Student: The target is an acyl-CoA thioesterase domain-containing protein from Rhodococcus.

Target sequence: MATPPEFDVWIRLLTDLDFTAQERAAVLLDALPPGLFATLTMPVAIPTIEFTAHFTPEHLTADPRTLSPWYRLRHGTAWATDTLCVDESELFDSTGRLAARARQLRRILS

Starting minibinder: SELIRLDPGNELELIDALARGEPVRVEVDARSQARLRAAFLSDPDAREKVRRLPDGTVTFRRSDDGSSITIIREPN

Structure prediction before any mutation:
């Protein structure tokens, strides 16, 4: 877990849609603000350029109704320049097993 | 632990709670966002989708075995 800037939270999706386990995980991986926001006093626009996620086999095939809706999400900025940053995320199910990882390239608009 | 229902208007609340060192539980209400993202993800046979939005183009790709996805946003 990167020291700063980072988020480490329990998280769940509130929805009445019939999501697959993969869809639920993908939405959660993209839910938090940029890791850099953990160190900022004011939000700036940091839109995503590219989001890539990899899922464990369980989250490709499992019936989400048999899974706890709560996940642990570790999310932070791995590196940044004046104009770009990369966030990395790990999503763990309620039992502590990895569900998915994501990497996200963002543009810093100043 | 503190419970936060995340939306664009309360991201600073989340940041403040984490700065206090408190355990945080986050709920995401993604009905509008979830419908858009579900439209990109809901076709299991699709390997690529392109969607034009007012402010740009979003491309979705899925690997052959389904184990990875990539979403790319290109502004106008």
């Amino acid at each position: 877990m990167a020291t700063p800037p980072e988020f480490d939270v329990w998280i769940r999706l509130l929805t009445d849609l019939d999501f697959t386990a993969q869809e639920r995980a993908a939405v959660l991986l993209d839910a938090l603000p940029p890791g850099l926001f953990a160190t900022l006093t004011m939000p700036v626009a940091i839109p995503t350029i590219e989001f890539t996620a990899h899922f464990t086999p369980e989250h490709l095939t499992a019936d989400p109704r048999t899974l706890s809706p709560w996940y642990r999400l570790r999310h932070g900025t791995a590196w940044a320049t004046d104009t770009l940053c990369v966030d990395e995320s790990e999503l763990f199910d309620s039992t502590g097993r990895l569900a998915a990882r994501a990497r996200q390239l963002r543009r810093i608009l100043s | 632990s503190e419970l936060i229902r995340l939306d664009p208007g309360n991201e600073l609340e989340l940041i403040d709670a984490l700065a206090r060192g408190e355990p945080v539980r986050v709920e995401v209400d993604a009905r509008s966002q979830a419908r858009l993202r579900a439209a990109f993800l809901s076709d299991p046979d699709a390997r690529e989708k392109v969607r034009r939005l007012p402010d740009g183009t979003v491309t979705f790709r899925r690997s052959d075995d389904g184990s990875s996805i990539t979403i790319i946003r290109e502004p106008n």

Tutor: Every structure and binding outcome here is a model's prediction, with nothing measured in the laboratory.

Student: What does p.Glu11Lys + p.Glu27Ile + p.Arg37Lys do to the binder?

Tutor: The candidate ranks about level, so the starting design remains the baseline. Lys11 still meets target Pro33. Ile27 gives up a salt bridge to target Arg12, while Lys37 preserves one to target Asp30 and adds contact with the target's Ala26 and Val27. These changes may offset each other.

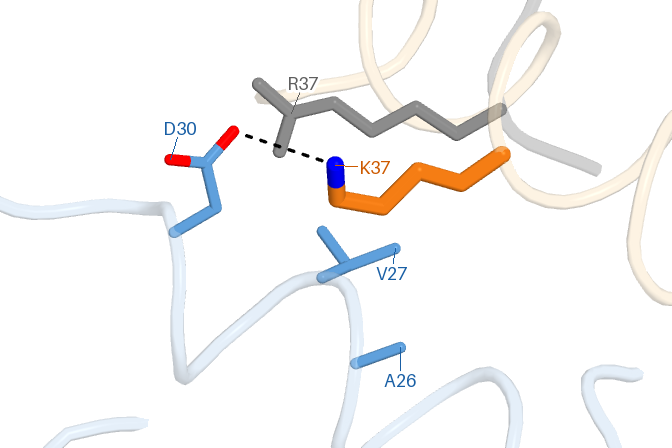
The swap p.Arg37Lys, old side chain gray and new orange, with target Ala26, Val27 and Asp30 in blue. In every panel, a dashed line is a polar contact in that particular model; the text counts only contacts that most of the models share.

Student: And p.Gly66Thr + p.Ile71Asn + p.Arg73Trp?

Tutor: The modelled interface deteriorates sharply, and the baseline stays. Previously, loop residue Gly66 hydrogen-bonded to target Gln22, and strand residues 71 and 73 paired with target Phe51 and Ile49. The candidate cannot be placed reliably, so its contacts offer no explanation.

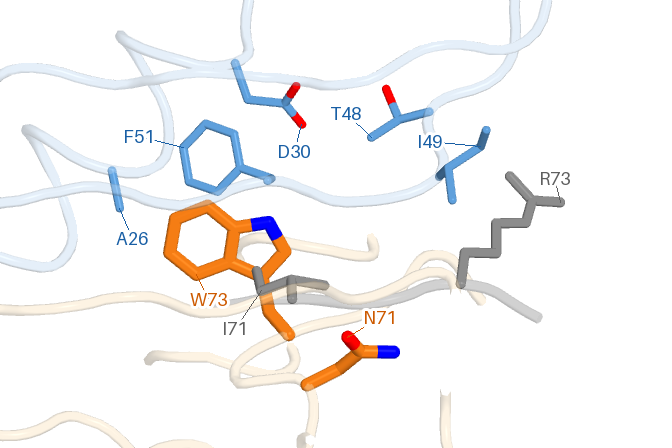
The swaps p.Arg73Trp and p.Ile71Asn, overlaid on the earlier pose, near target Thr48, Ile49 and Phe51.

Student: What about p.Leu12Met + p.Leu18Thr?

Tutor: That is a predicted gain and becomes the baseline. Both sit in the binder's first helix. Position 12 has no persistent target contact before or after, and the smaller Thr18 keeps target Phe7 but releases target Val9. The contacts do not account for the gain.

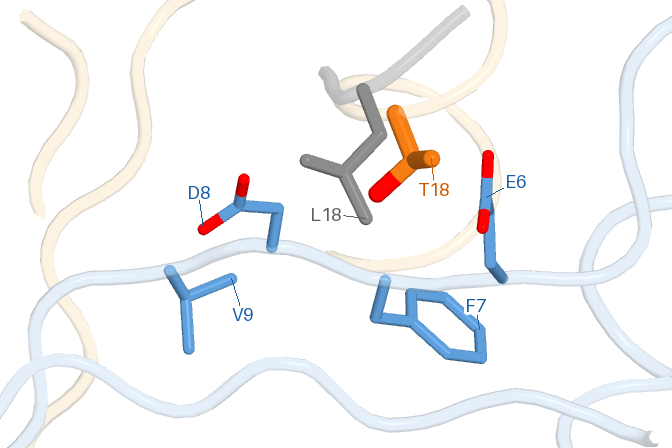
The swap p.Leu18Thr beside target Phe7 and Val9.

Student: How does p.Ile15Phe + p.Glu27Gln + p.Ser67Ala fare?

Tutor: It ranks far lower and is dropped. Ile15 lay against target Phe7 and Phe37, but the binder shifts and Phe15 meets target Trp10 and Trp70 instead. Gln27 loses the salt bridge to target Arg12, while Ala67 adds contact with target Leu60. The aromatic ring may be too bulky for the original site.

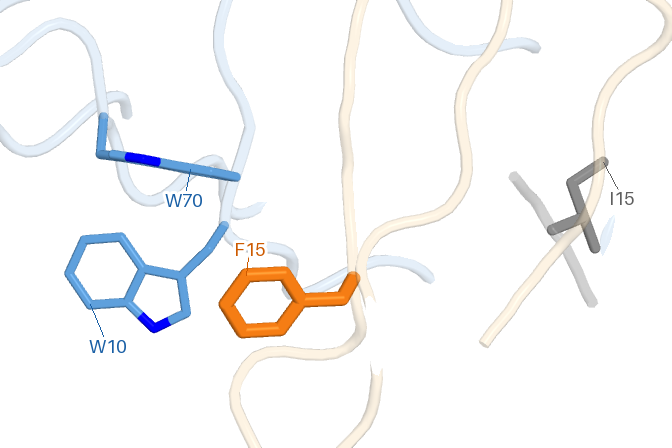
The swap p.Ile15Phe with target Trp10 and Trp70, the old binder overlaid on the new pose.

Student: What happens with p.Glu11Gln + p.Arg25Leu + p.Asp29Glu?

Tutor: The modelled interface improves, and all three enter the baseline. Gln11 and Leu25 keep their predecessors' partners, target Pro33 and Trp70. Loop residue Asp29 only grazed the target, whereas Glu29 rests against its Leu14 and hydrogen-bonds to its Thr15. The longer reach plausibly helps, though no swap is tested alone.

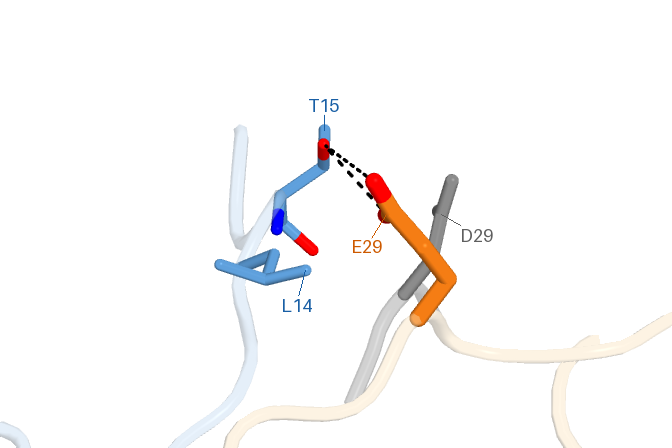
The swap p.Asp29Glu beside target Leu14 and Thr15.

Student: And p.Ala38Leu + p.Ser67Thr + p.Ile71Thr?

Tutor: The calculation favors it, making it the new baseline. In the second helix, Leu38 extends alanine's contacts with target Phe19 and Glu23 to target Val27. Thr67 adds contact with target Leu60, and Thr71 gives up packing against target Phe51, but both retain their backbone hydrogen bonds. The added nonpolar contact may outweigh that loss.

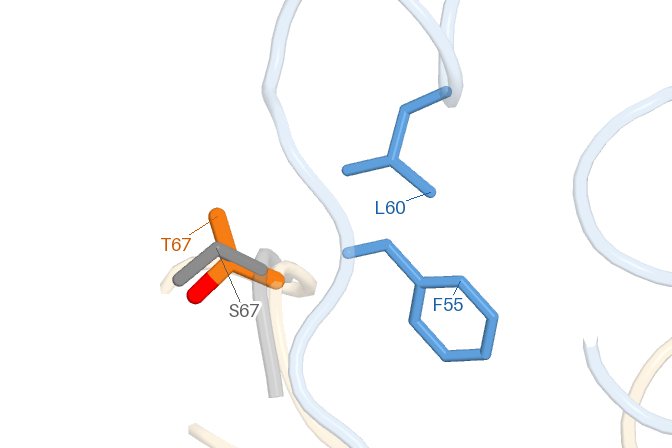
The swap p.Ser67Thr beside target Phe55 and Leu60.

Student: What of p.Val26Ile + p.Leu38Trp + p.Gly66Tyr?

Tutor: A large predicted loss leaves the baseline unchanged. Ile26 keeps valine's contacts, and Tyr66 makes a backbone hydrogen bond to target Gln22. Trp38 trades target Phe19 and Glu23 for Ala26 and Phe51, while binder Ala30 and Ala34 lose target Val27. Tryptophan may crowd this patch.

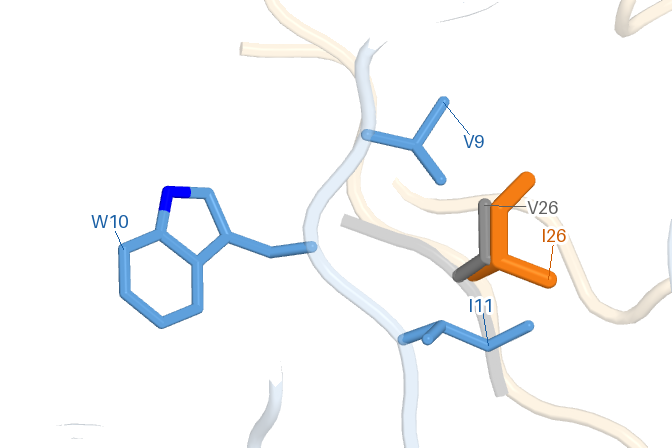
The swap p.Val26Ile beside target Val9, Trp10 and Ile11.

Student: How about p.Ala30Ser + p.Leu38Gln?

Tutor: It is computed to be unfavorable and is not kept. Ser30 touches target Val27 as alanine did. Gln38 gains a hydrogen bond to target Glu23 but loses Val27, suggesting that a polar bond is a poor replacement for leucine's hydrophobic contact.

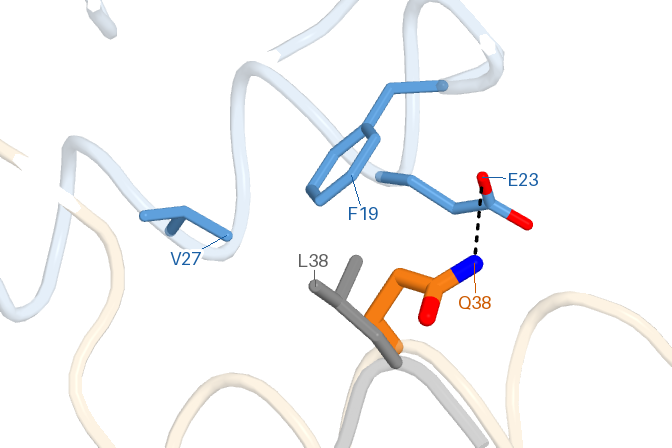
The swap p.Leu38Gln with target Phe19, Glu23 and Val27.

Student: And p.Ala19Gly + p.Val28Ile + p.Ile72Met?

Tutor: The calculation strongly disfavors it, so the baseline holds. Val28 nestled among target Ile11, Leu13 and Ala31, with backbone bonds to target Arg12 and Leu14. In a shifted pose, Ile28 keeps only Leu13, so the site may lack room. Met72 now lies against target Glu50. Position 19 stays off the interface, but glycine could destabilize its helix.

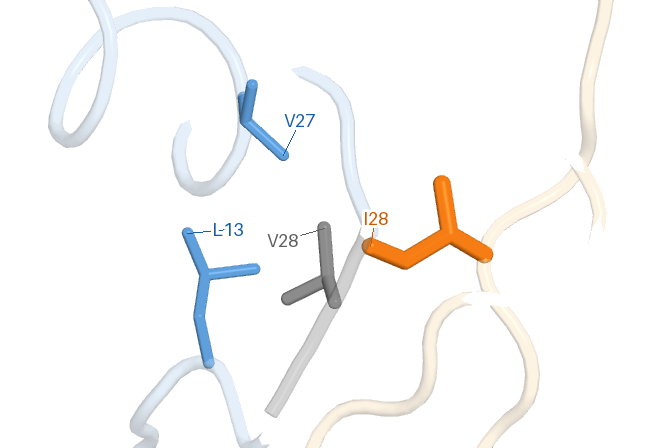
The swap p.Val28Ile with target Leu13 and Val27, the old binder overlaid on the new pose.

Student: What does p.Arg5Pro + p.Leu25Phe + p.Leu38Glu give?

Tutor: A steep predicted loss, and it is discarded. Phe25 reaches target Trp10 as well as Trp70, but Pro5 loses target Leu14, and Glu38 keeps none of leucine's contacts. Proline may disturb the binder's first strand, and glutamate may be repelled by target Glu23.

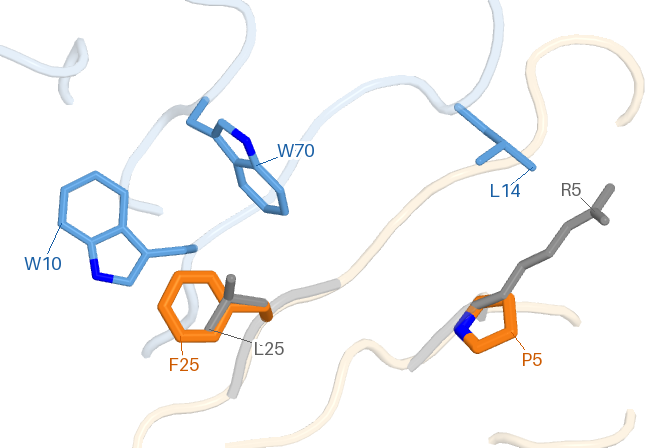
The swaps p.Leu25Phe and p.Arg5Pro with target Trp10, Leu14 and Trp70.

Student: What about p.Leu14His + p.Glu27Arg + p.Thr70Glu?

Tutor: The modelled interface deteriorates greatly, and the baseline stands. Binder Leu14 sat against target Phe7 and Pro33, whereas His14 merely brushes target Leu32 in an altered pose. Arg27 loses contact with target Arg12 and Leu14. Glu70 forfeits a hydrogen bond to target Thr52 and lies near target Glu50, where like charges probably repel.

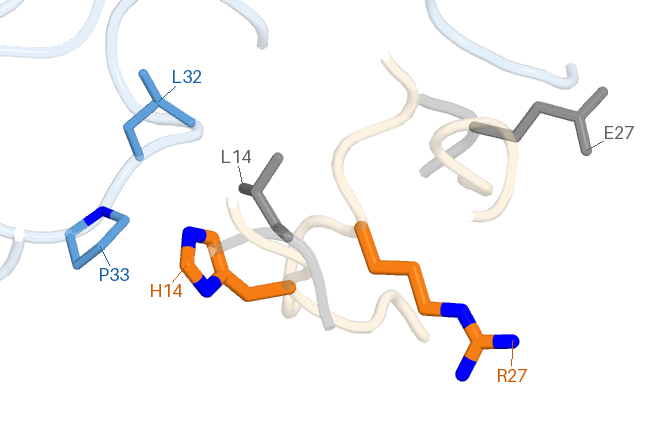
The swaps p.Leu14His and p.Glu27Arg with target Leu32 and Pro33, the old binder overlaid on the new pose.

Student: And p.Leu25Gln + p.Gly66Lys?

Tutor: The ranking is essentially unchanged, as is the baseline. Gln25 still lies against target Trp70, and Lys66, like glycine, hardly reaches target Gln22 and Leu60. Both positions seem to tolerate these polar side chains.

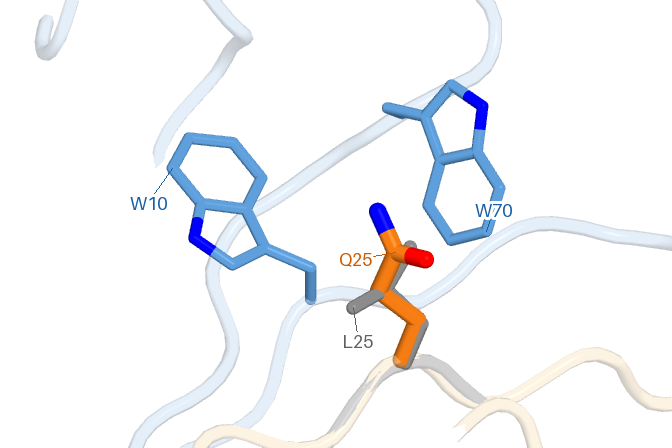
The swap p.Leu25Gln beside target Trp10 and Trp70.

Student: How does p.Leu14Met + p.Glu29Arg do?

Tutor: It ranks much lower and is set aside. Met14 keeps target Pro33 but loses Phe7, and Arg29 loses both the contact with target Leu14 and the hydrogen bond to target Thr15. Either could be responsible, so staying hydrophobic at 14 may not be enough.

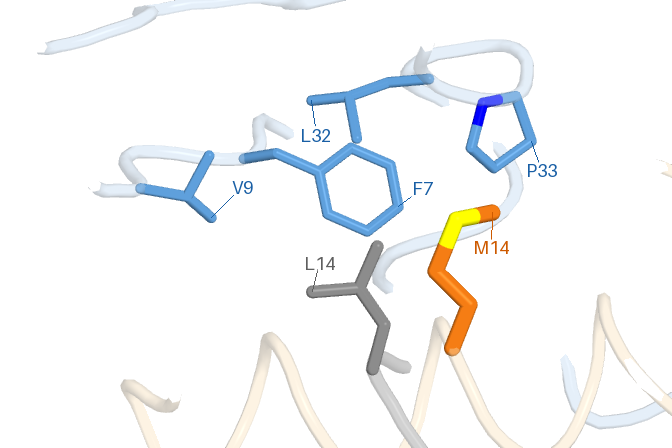
The swap p.Leu14Met among target Phe7, Val9, Leu32 and Pro33.

Student: And p.Leu14Glu + p.Leu38Ala?

Tutor: This is computed to be highly unfavorable, so neither is kept. Glu14 leaves target Phe7 and Pro33, a nonpolar surface ill suited to a charge. Ala38 retains target Glu23 but loses Phe19 and Val27. Both helices appear to lose hydrophobic grip.

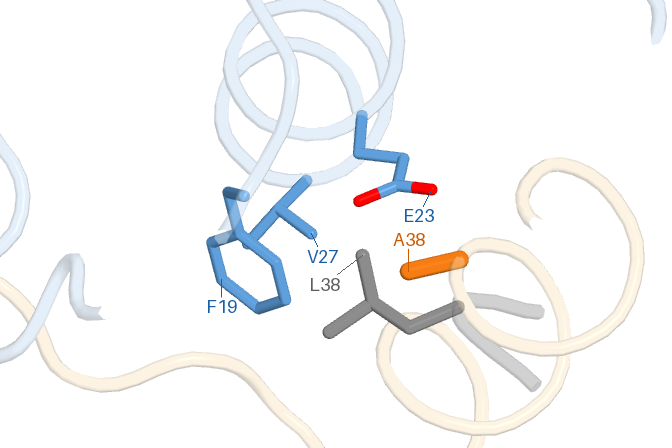
The swap p.Leu38Ala with target Phe19, Glu23 and Val27.

Student: What comes of p.Glu27Lys + p.Arg31Tyr?

Tutor: The predicted loss is large, and the baseline remains. Lys27 keeps target Leu14 but leaves target Arg12, and binder Glu29 loses its bond to target Thr15. Position 31 makes no lasting contact either way. Repulsion from Arg12 is plausible, since isoleucine at 27 was tolerated while arginine also appeared in a loss, though that would not explain the glutamine candidate.

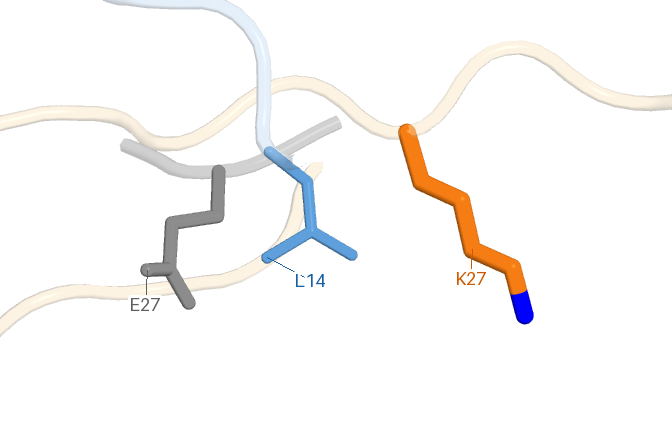
The swap p.Glu27Lys with target Leu14, the old binder overlaid on the new pose.

Student: And p.Thr18Leu + p.Leu25Trp + p.Gly66Ser?

Tutor: It is heavily disfavored by the calculation and is not adopted. Leu18 regains target Val9, Trp25 adds target Trp10, and Ser66 has no stable contact. However, the binder moves, and its Ala30, Arg37 and Leu41 lose target Val27, Phe51 and Glu23, respectively. Extra bulk on one side may pull the other side away.

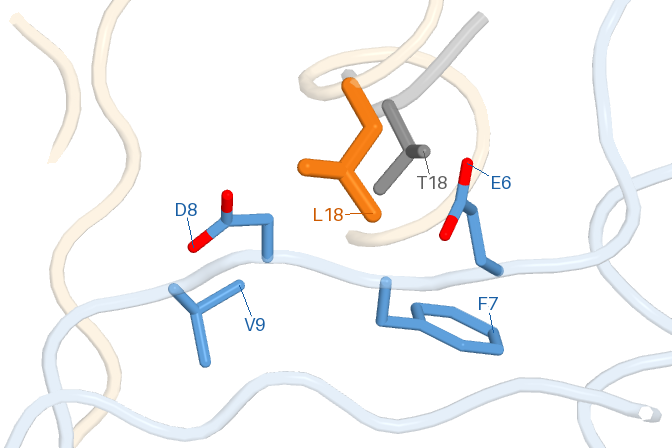
The swap p.Thr18Leu beside target Phe7 and Val9.

Student: Which design ranks highest overall?

Tutor: The baseline carrying p.Glu11Gln + p.Leu12Met + p.Leu18Thr + p.Arg25Leu + p.Asp29Glu + p.Ala38Leu + p.Ser67Thr + p.Ile71Thr. It ranks far above the start, with a confidently predicted interface.

Final sequence: SELIRLDPGNQMELIDATARGEPVLVEVEARSQARLRLAFLSDPDAREKVRRLPDGTVTFRRSDDGTSITTIREPN

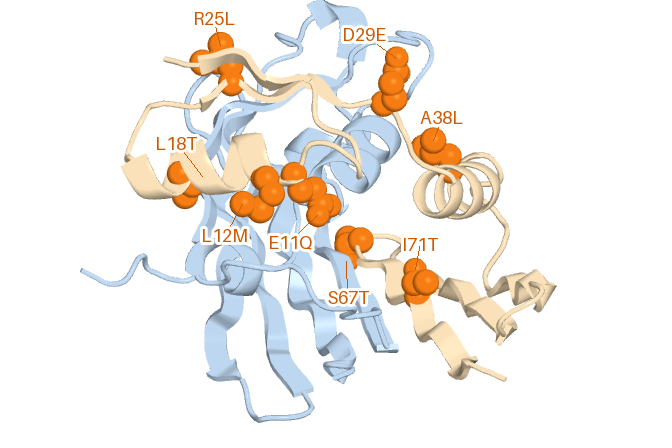
The final complex, target pale blue and binder pale orange, with side chains that differ from the start as orange spheres.

Student: What does this target want from a binder?

Tutor: The predictions favor backbone pairing along two target strands: binder Val24, Val26 and Val28 with target Trp10, Arg12 and Leu14, and binder positions 67, 69, 71 and 73 with target Phe55, Ala53, Phe51 and Ile49.

Around these, they favor aliphatic side chains of fitting size: binder Leu14 and Ile15 against target Phe7, Val28 against target Ile11 and Leu13, and Leu38 against target Phe19 and Val27. Polar support comes from binder Glu29 with target Thr15, Thr70 with target Thr52, and a positive charge at 37 with target Asp30.

They disfavor candidates that replace binder Leu14 or Leu38, put aromatic bulk at 15 or 25, or place a positive charge at 27 or 29 or a negative one at 70. Because the swaps came in groups, these preferences remain inferences.